The target is a galectin from Meloidogyne.

Target sequence: MVHIDGKEFLHYYLKDLPRLSLVEVSSAVELSSVQLCYREPFCPGHSILTDLTVPLTIDFAKLGYGTGFAPPKRIIILGTPLAQPESFSINIGEPGQLFVDANVLFRFSLLFNETQFILNTWIVGKGWELEYRYRPKGFPFKVGESFFLEILPSSNNWIHVVFVNGNAFGISRYDLSKVSQMSIEGDIQVSKVILCEQIEM

Starting nanobody (VHH), numbered sequentially rather than by an antibody scheme: QVQLVESGGGLVQAGGSLRLSCAASRSISSNYVMGWYRQAPGKQRELVADILPGGGTKYADSVKGRFTIARDNAKNTAYLQMNSLKPEDTAVYYCNAENVLKRDSDLWGQGTQVTVSS

Predicted starting complex, target first:
């Protein structure tokens, strides 16, 4: 993110930030500060959940996060894969029992042994939709290393997943106005979940 | 103002192959989901395959293992490689592009006929 005189000038998500070794600013400008926002996204005035045990379910209404998943909302998850992990999943859905009587509009599944992740949707009465399968170059999750995962909606009902060391795009084409909960399951320790209602500019 | 230009359709015998191309008039690599849909006479348009900006792919069950979607960001072009074609694959194939950052951004090509003879 680039600001000029305290106002955002350019916002761009960079891939492979951990592999970058040089930033060059050239010209006759005098710099007063440089801030690198690569470790933990800033999210003022939001619910910050700690002391979490996986599997977990977060009811957005109980936390005052409201119903619906639309800008400027976003979710930040700080996690660490367990030893010898097989998989973990994050589910975002409508009211009710997920995978029974409530739609799961966004399911993110990481498959450690296949070095892949899958995005899918589960619909009451229909079951699984067609999956998106990602086979990234340089699998971004390492056993025992903490990571940040940011999940945010767009104005056209897309859900984006942004990794600390790269960008990935999730997809949901369903109306997100009834989203009310999130669950996390599998071979991950979650140290923090941040529910955001403002985008730091 | 992005325009989609399709090519590569035609007549082919069962078991044959075709490669469809969809060229965009502008760079689409960072913002667009590109995909292929098909519509046979009397049937609804259905997803065949699409590919996300980050490279994630989705295929209809009826084509999985036979069709491969790819994109070439340098050429602003998406490809659908269709192998082991069956008569049931006969349809008009449409290229689609959607900007993931904008509302009401769906773009459609004019369609190209694929006919698979038995």
């Amino acid at each position: 993110m680039v600001h000029i005189d305290g106002k955002e000038f350019l916002h761009y998500y960079l891939k492979d930030l951990p592999r970058l070794s040089l930033v060059e600013v050239s010209s006759a400008v005098e710099l007063s500060s440089v801030q690198l926002c690569y470790r933990e996204p800033f999210c003022p005035g939001h619910s910050i959940l700690t002391d979490l045990t996986v599997p977990l379910t977060i009811d957005f209404a109980k936390l005052g996060y409201g119903t619906g998943f639309a800008p400027p909302k976003r979710i930040i998850i700080l996690g660490t894969p367990l030893a010898q992990p097989e998989s973990f999943s994050i589910n975002i859905g409508e009211p009710g029992q997920l995978f029974v009587d409530a739609n799961v509009l966004f399911r993110f599944s990481l498959l450690f042994n296949e070095t892949q992740f899958i995005l899918n949707t589960w619909i009451v009465g229909k079951g699984w939709e067609l999956e998106y399968r990602y086979r990234p170059k340089g699998f971004p999750f390492k056993v025992g290393e903490s990571f940040f995962l940011e999940i945010l909606p767009s104005s056209n009902n897309w859900i984006h997943v942004v990794f600390v060391n790269g960008n990935a795009f999730g997809i949901s084409r369903y109306d997100l106005s009834k989203v009310s909960q999130m669950s996390i399951e599998g071979d991950i320790q979650v140290s923090k979940v941040i529910l955001c209602e403002q985008i730091e500019m | 103002q992005v325009q989609l230009v399709e090519s590569g359709g035609g007549l082919v015998q069962a078991g044959g192959s075709l490669r469809l191309s969809c060229a965009a008039s502008r760079s689409i690599s960072s913002n667009y989901v590109m995909g292929w849909y098909r519509q046979a006479p009397g049937k609804q348009r259905e997803l065949v395959a699409d590919i996300l900006p980050g490279g994630g792919t989705k295929y209809a069950d009826s084509v999985k293992g036979r069709f491969t979607i790819a994109r070439d960001n340098a050429k602003n072009t998406a490809y659908l490689q269709m192998n082991s074609l069956k008569p049931e694959d006969t349809a008009v194939y449409y290229c689609n592009a959607e900007n993931v950052l904008k509302r009401d951004s769906d773009l459609w090509g004019q369609g190209t006929q694929v006919t698979v003879s038995s």

All structures and changes in binding described here were predicted by computation, and none was measured.

## Round 1: G56→V

The binder's G56, in CDR2, lay lightly against the target strand carrying Y132, R133 and Y134. Replacing it with valine was predicted to be a large regression from the starting design. The variant could not be placed reliably on the target, and the edit was dropped. A branched side chain may crowd the strand, or the loop may need a backbone shape that only glycine adopts easily.

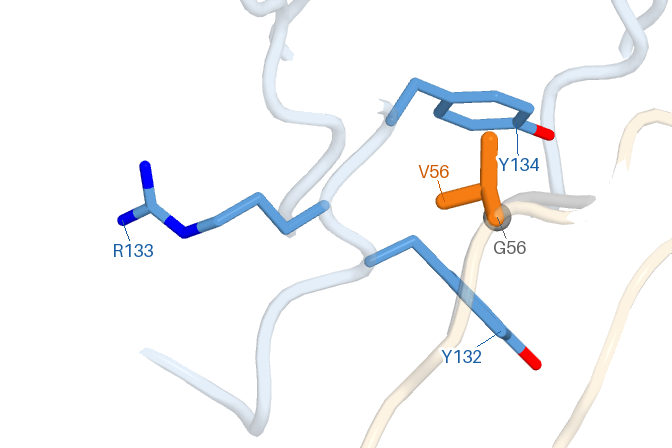
G56→V laid onto the earlier design's pose near target Y132, R133 and Y134, with the old side chain gray, the new one orange and target residues blue. Dashes in these pictures mark polar contacts in a single prediction; the text follows the consensus of the predictions, so the two can differ.

## Round 2: L101→W

In CDR3, the binder's L101 only grazed target N156 and H160. In the modelled complex, tryptophan here enhanced affinity, and the variant became the working design. W101 packed against H160, and the neighbouring binder residue V100 gained a backbone hydrogen bond to the same histidine. The broad indole ring probably covered surface that leucine had hardly reached, helping to seat the loop.

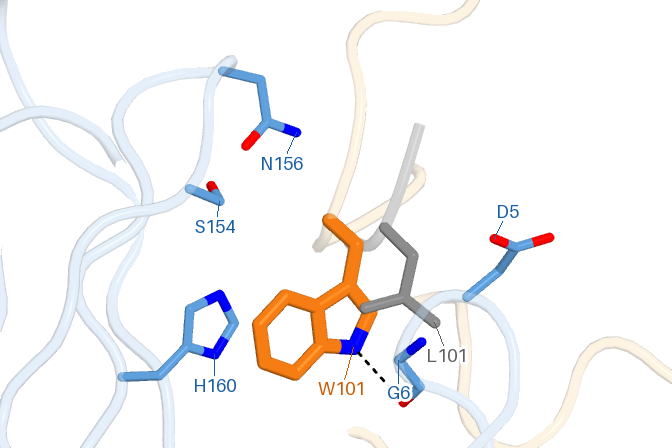
L101→W with target S154, N156 and H160.

## Round 3: K58→R

The binder's K58, in CDR2, rested on target L130, E131 and Y132 and hydrogen-bonded to Y132. The edit to arginine came out as a predicted improvement and joined W101 in the working design. R58 made the same contacts as lysine, so these did not explain the gain. Its flat guanidinium group may suit the tyrosine better while keeping a positive charge near the acidic E131.

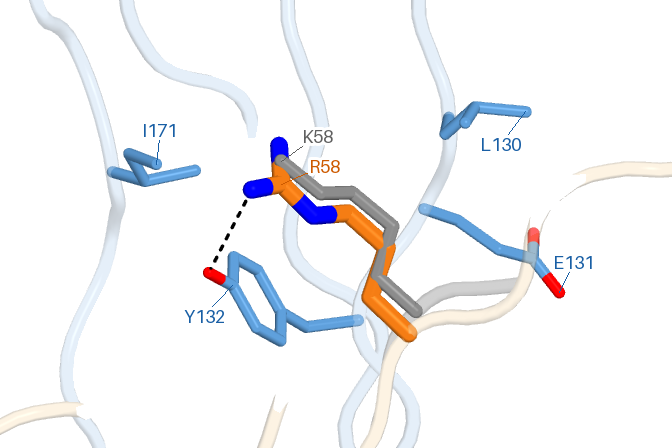
K58→R with target L130, E131 and Y132.

## Round 4: E98→Y

The binder's E98, in CDR3, formed a salt bridge with target R173 and both packed on and hydrogen-bonded to W158. With tyrosine in its place, the binder lost a great deal of predicted affinity, so E98 stayed. Y98 lay against W158 and R173 but made neither polar interaction. Binder V100 picked up a backbone hydrogen bond to target N156, yet this and the ring's packing apparently could not make up for the carboxylate.

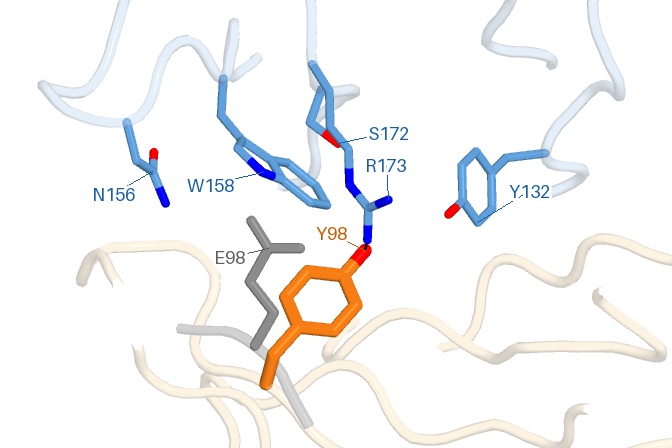
E98→Y with target N156, W158 and R173.

## Round 5: G56→S

Serine was tried at the binder's G56, which skirted target Y132, R133 and Y134. The prediction was a steep regression from the working design, and glycine was retained. No dependable binding arrangement emerged. Serine is small, polar and unbranched, so valine's branching and greasiness were probably not the whole problem. Even a minimal side chain seemed to disturb this part of CDR2.

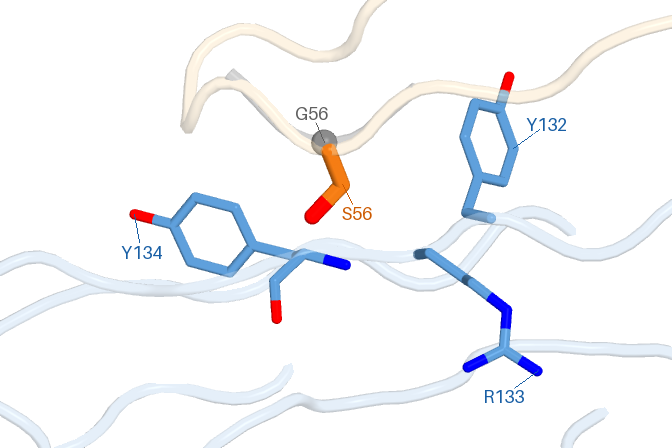
G56→S laid onto the earlier design's pose near target Y132, R133 and Y134.

## Round 6: R58→Y

The binder's R58, which lay along target L130, E131 and Y132 and hydrogen-bonded to the last, was changed to tyrosine. For the complex, this was computed to be a strongly affinity-reducing edit, and it was discarded. The binder's position on the target became uncertain. Tyrosine can pack and donate a hydrogen bond, but it lacks the flexibility and positive charge shared by lysine and arginine, and either might have mattered.

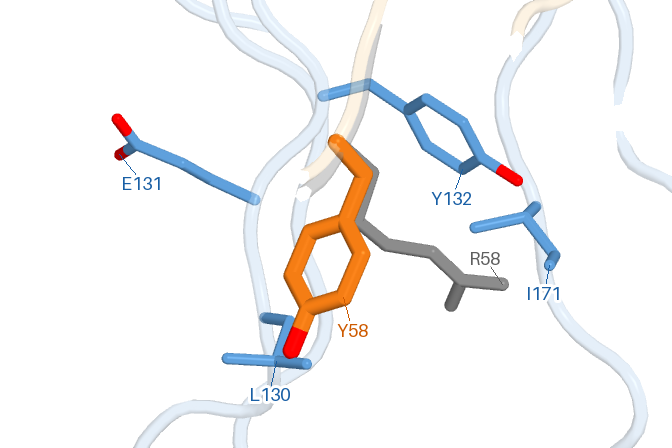
R58→Y laid onto the earlier design's pose near target L130, E131 and Y132.

## Round 7: P53→I

In CDR2, the binder's P53 sat against the ring of target F169. Substituting isoleucine gave a predicted impairment, and proline remained. I53 held no steady contact with the target, despite being hydrophobic. Proline also restricts the backbone, so the cost may have come from a looser loop as well as from the lost packing.

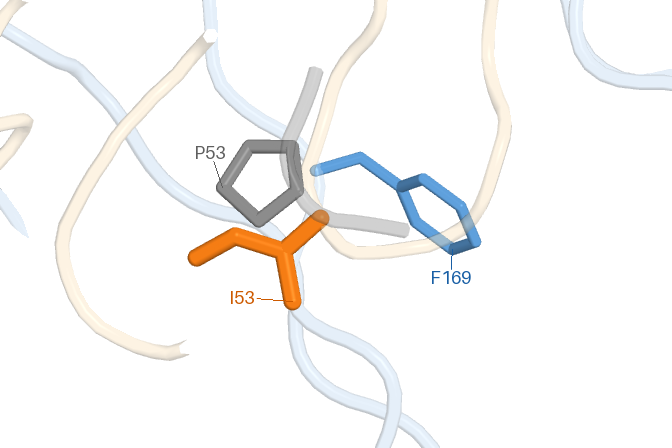
P53→I with target F169.

## Round 8: R58→M

Methionine replaced the binder's R58, with its packing on target L130, E131 and Y132 and its hydrogen bond to Y132. The variant lost much of its predicted affinity, and arginine was kept. The modelling did not settle on a trustworthy complex. Methionine is long and flexible but uncharged and unable to donate a side-chain hydrogen bond, which suggested that the basic tip mattered here beyond length alone.

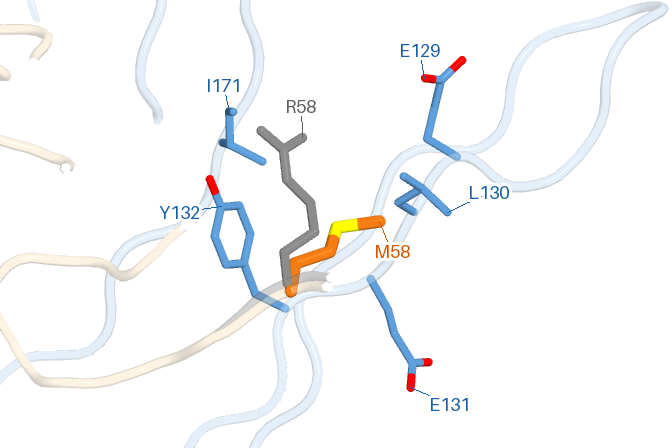
R58→M laid onto the earlier design's pose near target L130, E131 and Y132.

## Round 9: N31→D and G54→E

The binder's N31, in CDR1, had no lasting target contact, while G54, in CDR2, made a backbone hydrogen bond to target Y134. Changing them to aspartate and glutamate, respectively, was a predicted improvement on the working design, and both edits were carried forward.

D31 also stayed clear of the target. E54 preserved the backbone bond and added packing on target Y134, A168 and F169, plausibly through the nonpolar stem of its side chain. That offered a possible explanation, but neither edit was tested alone, and the added negative charge could also have contributed.

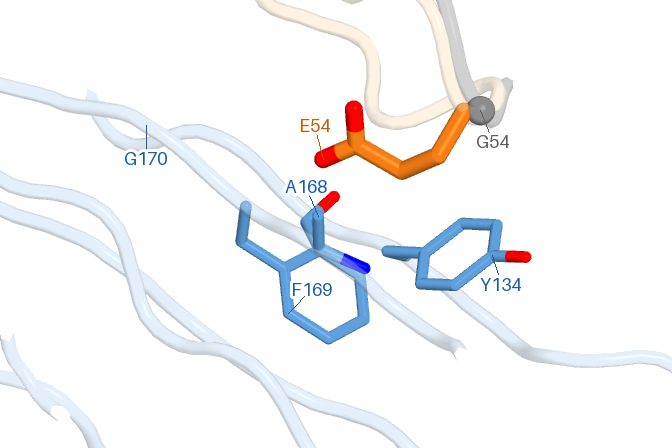
G54→E with target Y134, A168 and F169.

## Round 10: G56→L

The binder's G56, in glancing contact with target Y132, R133 and Y134, was exchanged for leucine. In the modelled complex this edit sharply reduced affinity, and it was not adopted. L56 did pack against those residues and reached target L119 and F169 too, so the contacts alone did not account for the loss. Taken with valine and serine, it suggested that fitting a side chain here strained the loop or its approach to the strand.

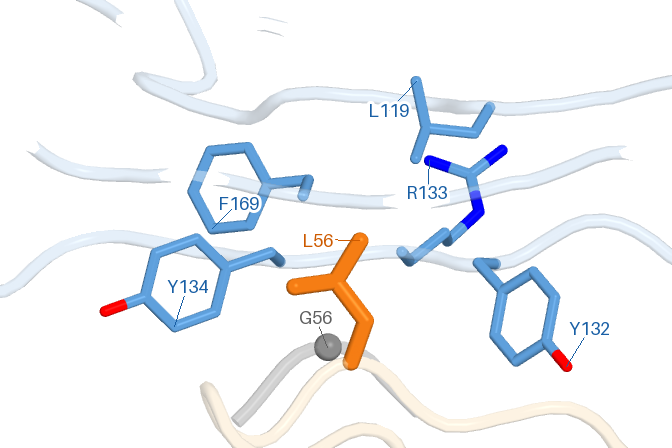
G56→L with target L119, Y132, R133, Y134 and F169.

## Round 11: G55→K and G56→E

Adjacent CDR2 glycines were edited to lysine and glutamate: G55 had brushed target Y134, and G56 the stretch from Y132 to Y134. The pair was predicted to be a severe impairment, and both glycines stayed. No credible docked structure was obtained. Since every lone substitution of G56 had been costly, E56 could have been enough to cause this, leaving the tolerance of position 55 unknown.

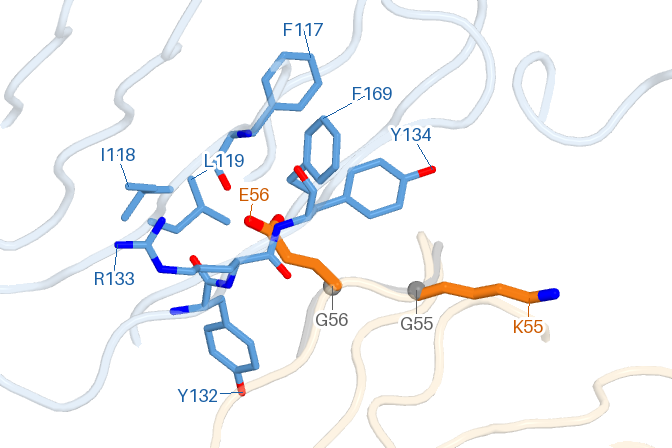
G55→K and G56→E laid onto the earlier design's pose near target Y132, R133 and Y134.

## Round 12: L52→I and R103→K

The binder's L52, in CDR2, packed on target Y132 and W158, and R103, in CDR3, hydrogen-bonded to the backbone of target S155. With isoleucine at 52 and lysine at 103, the binder lost heavily in predicted affinity, and neither edit was kept.

I52 still met Y132 but traded W158 for F169, while K103 touched S155 without the hydrogen bond. Isoleucine branches closer to the backbone than leucine and may have fitted these aromatic rings poorly, though the effects of the edits could not be separated.

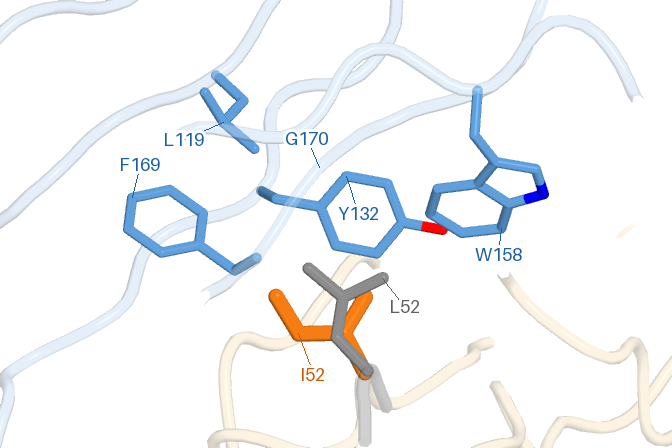
L52→I with target Y132, W158 and F169.

## Round 13: E98→N

Asparagine was tried at the binder's E98, which packed on target W158 and R173, with a hydrogen bond to the former and a salt bridge to the latter. The computed result was a major regression, and the working design kept glutamate.

N98 hydrogen-bonded to R173 but lost the salt bridge and all contact with W158. Binder V100 gained a backbone bond to target N156, and binder R103 packed on target S155, without rescuing the variant. As with tyrosine, the likely lesson was that this site needed a negative charge able to reach both partners.

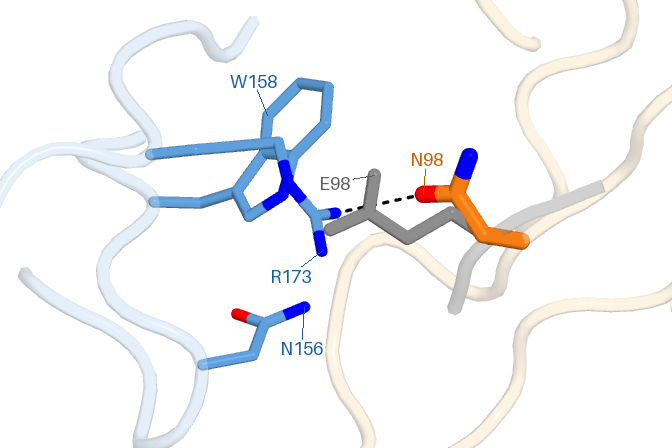
E98→N with target N156, W158 and R173.

## Round 14: R103→Y

The binder's R103, hydrogen-bonded to the backbone of target S155 in a loop, was changed to tyrosine. For the modelled complex this was roughly affinity-neutral, and the working design stayed as it was. Y103 gave up that bond and packed on target N156, while binder V100 lost a backbone hydrogen bond to target S154. Either the new packing offset the losses or those bonds contributed little. This shifted suspicion for round 12 toward L52→I, without proving it.

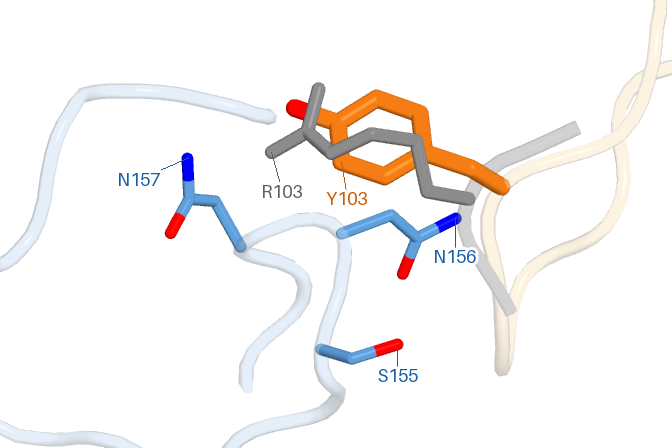
R103→Y with target S155, N156 and N157.

## Round 15: L52→W and D106→K

Tryptophan replaced the binder's L52, which rested on target Y132 and W158, and lysine replaced D106, a CDR3 residue with no steady target contact. Together they brought a large predicted impairment and were set aside.

W52 kept leucine's partners and extended to target H160, F169 and G170, but binder E54 lost its packing on target A168. The bulky ring may have nudged CDR2 out of place. K106 did not engage the target, although its charge reversal could have altered CDR3, so the loss could not be assigned to either edit.

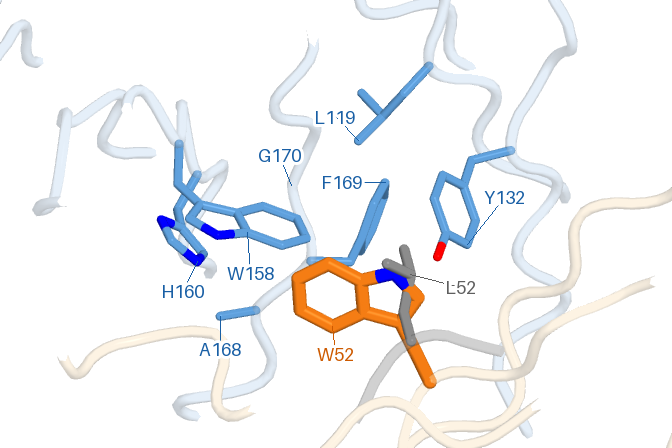
L52→W with target Y132, W158, H160, A168, F169 and G170.

## Round 16: S30→G

In CDR1, the binder's S30 hydrogen-bonded to R19, in a helix of the target. The glycine variant kept about the same predicted affinity, and serine remained. G30 made no persistent contact, and binder V100 lost its backbone bond to target S154. Both bonds therefore seemed dispensable, perhaps because water could readily replace them.

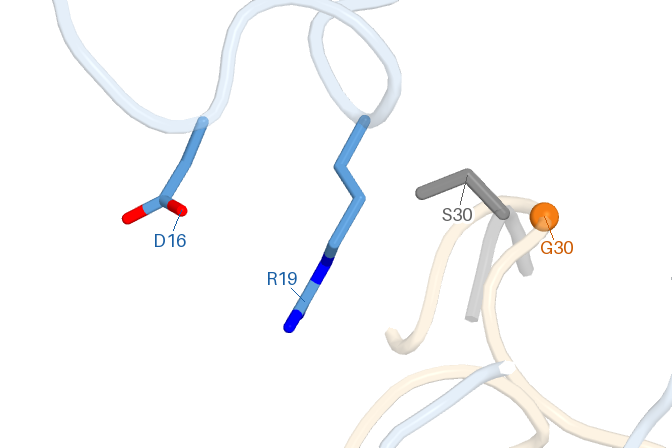
S30→G with target D16 and R19.

## The final design and what the target favors

The best design was the one from round 9, carrying N31→D, G54→E, K58→R and L101→W. It was predicted to bind far better than the starting nanobody, and its interface was modelled with confidence.

Final sequence: QVQLVESGGGLVQAGGSLRLSCAASRSISSDYVMGWYRQAPGKQRELVADILPEGGTRYADSVKGRFTIARDNAKNTAYLQMNSLKPEDTAVYYCNAENVWKRDSDLWGQGTQVTVSS

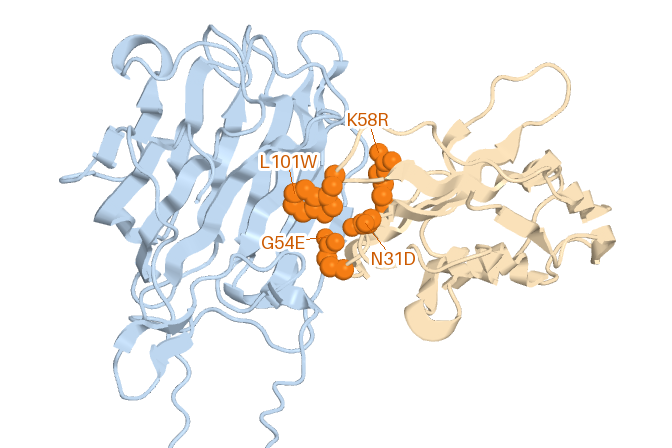
The whole final complex, with the target pale blue, the binder pale orange and side chains that differ from the start as orange spheres.

Along the target strand from Y132 to Y134, the predictions favored a close-fitting CDR2 with glycine at 56, proline at 53 and a basic residue at 58, preferably arginine. Leucine at 52 and glutamate at 54 suited the nearby aromatic surface, though both were judged only through paired edits. Binder D50 hydrogen-bonded to target Y132, and binder T57 paired backbones with target R133, but neither was varied.

Around target W158, H160 and R173, the predictions favored glutamate at binder position 98 and a large aromatic at 101, where tryptophan finally packed on target L152 and H160. The untested binder residues V33 and V100 packed on W158, while the backbones of N99 and K102 bonded to target N156. Binder positions 30 and 103 appeared more forgiving.

The predictions argued against putting a side chain at 56, neutralizing 58 or 98, and, less certainly, reshaping 52. Extra packing was favored only where the loop shapes and charged residues appeared to be preserved.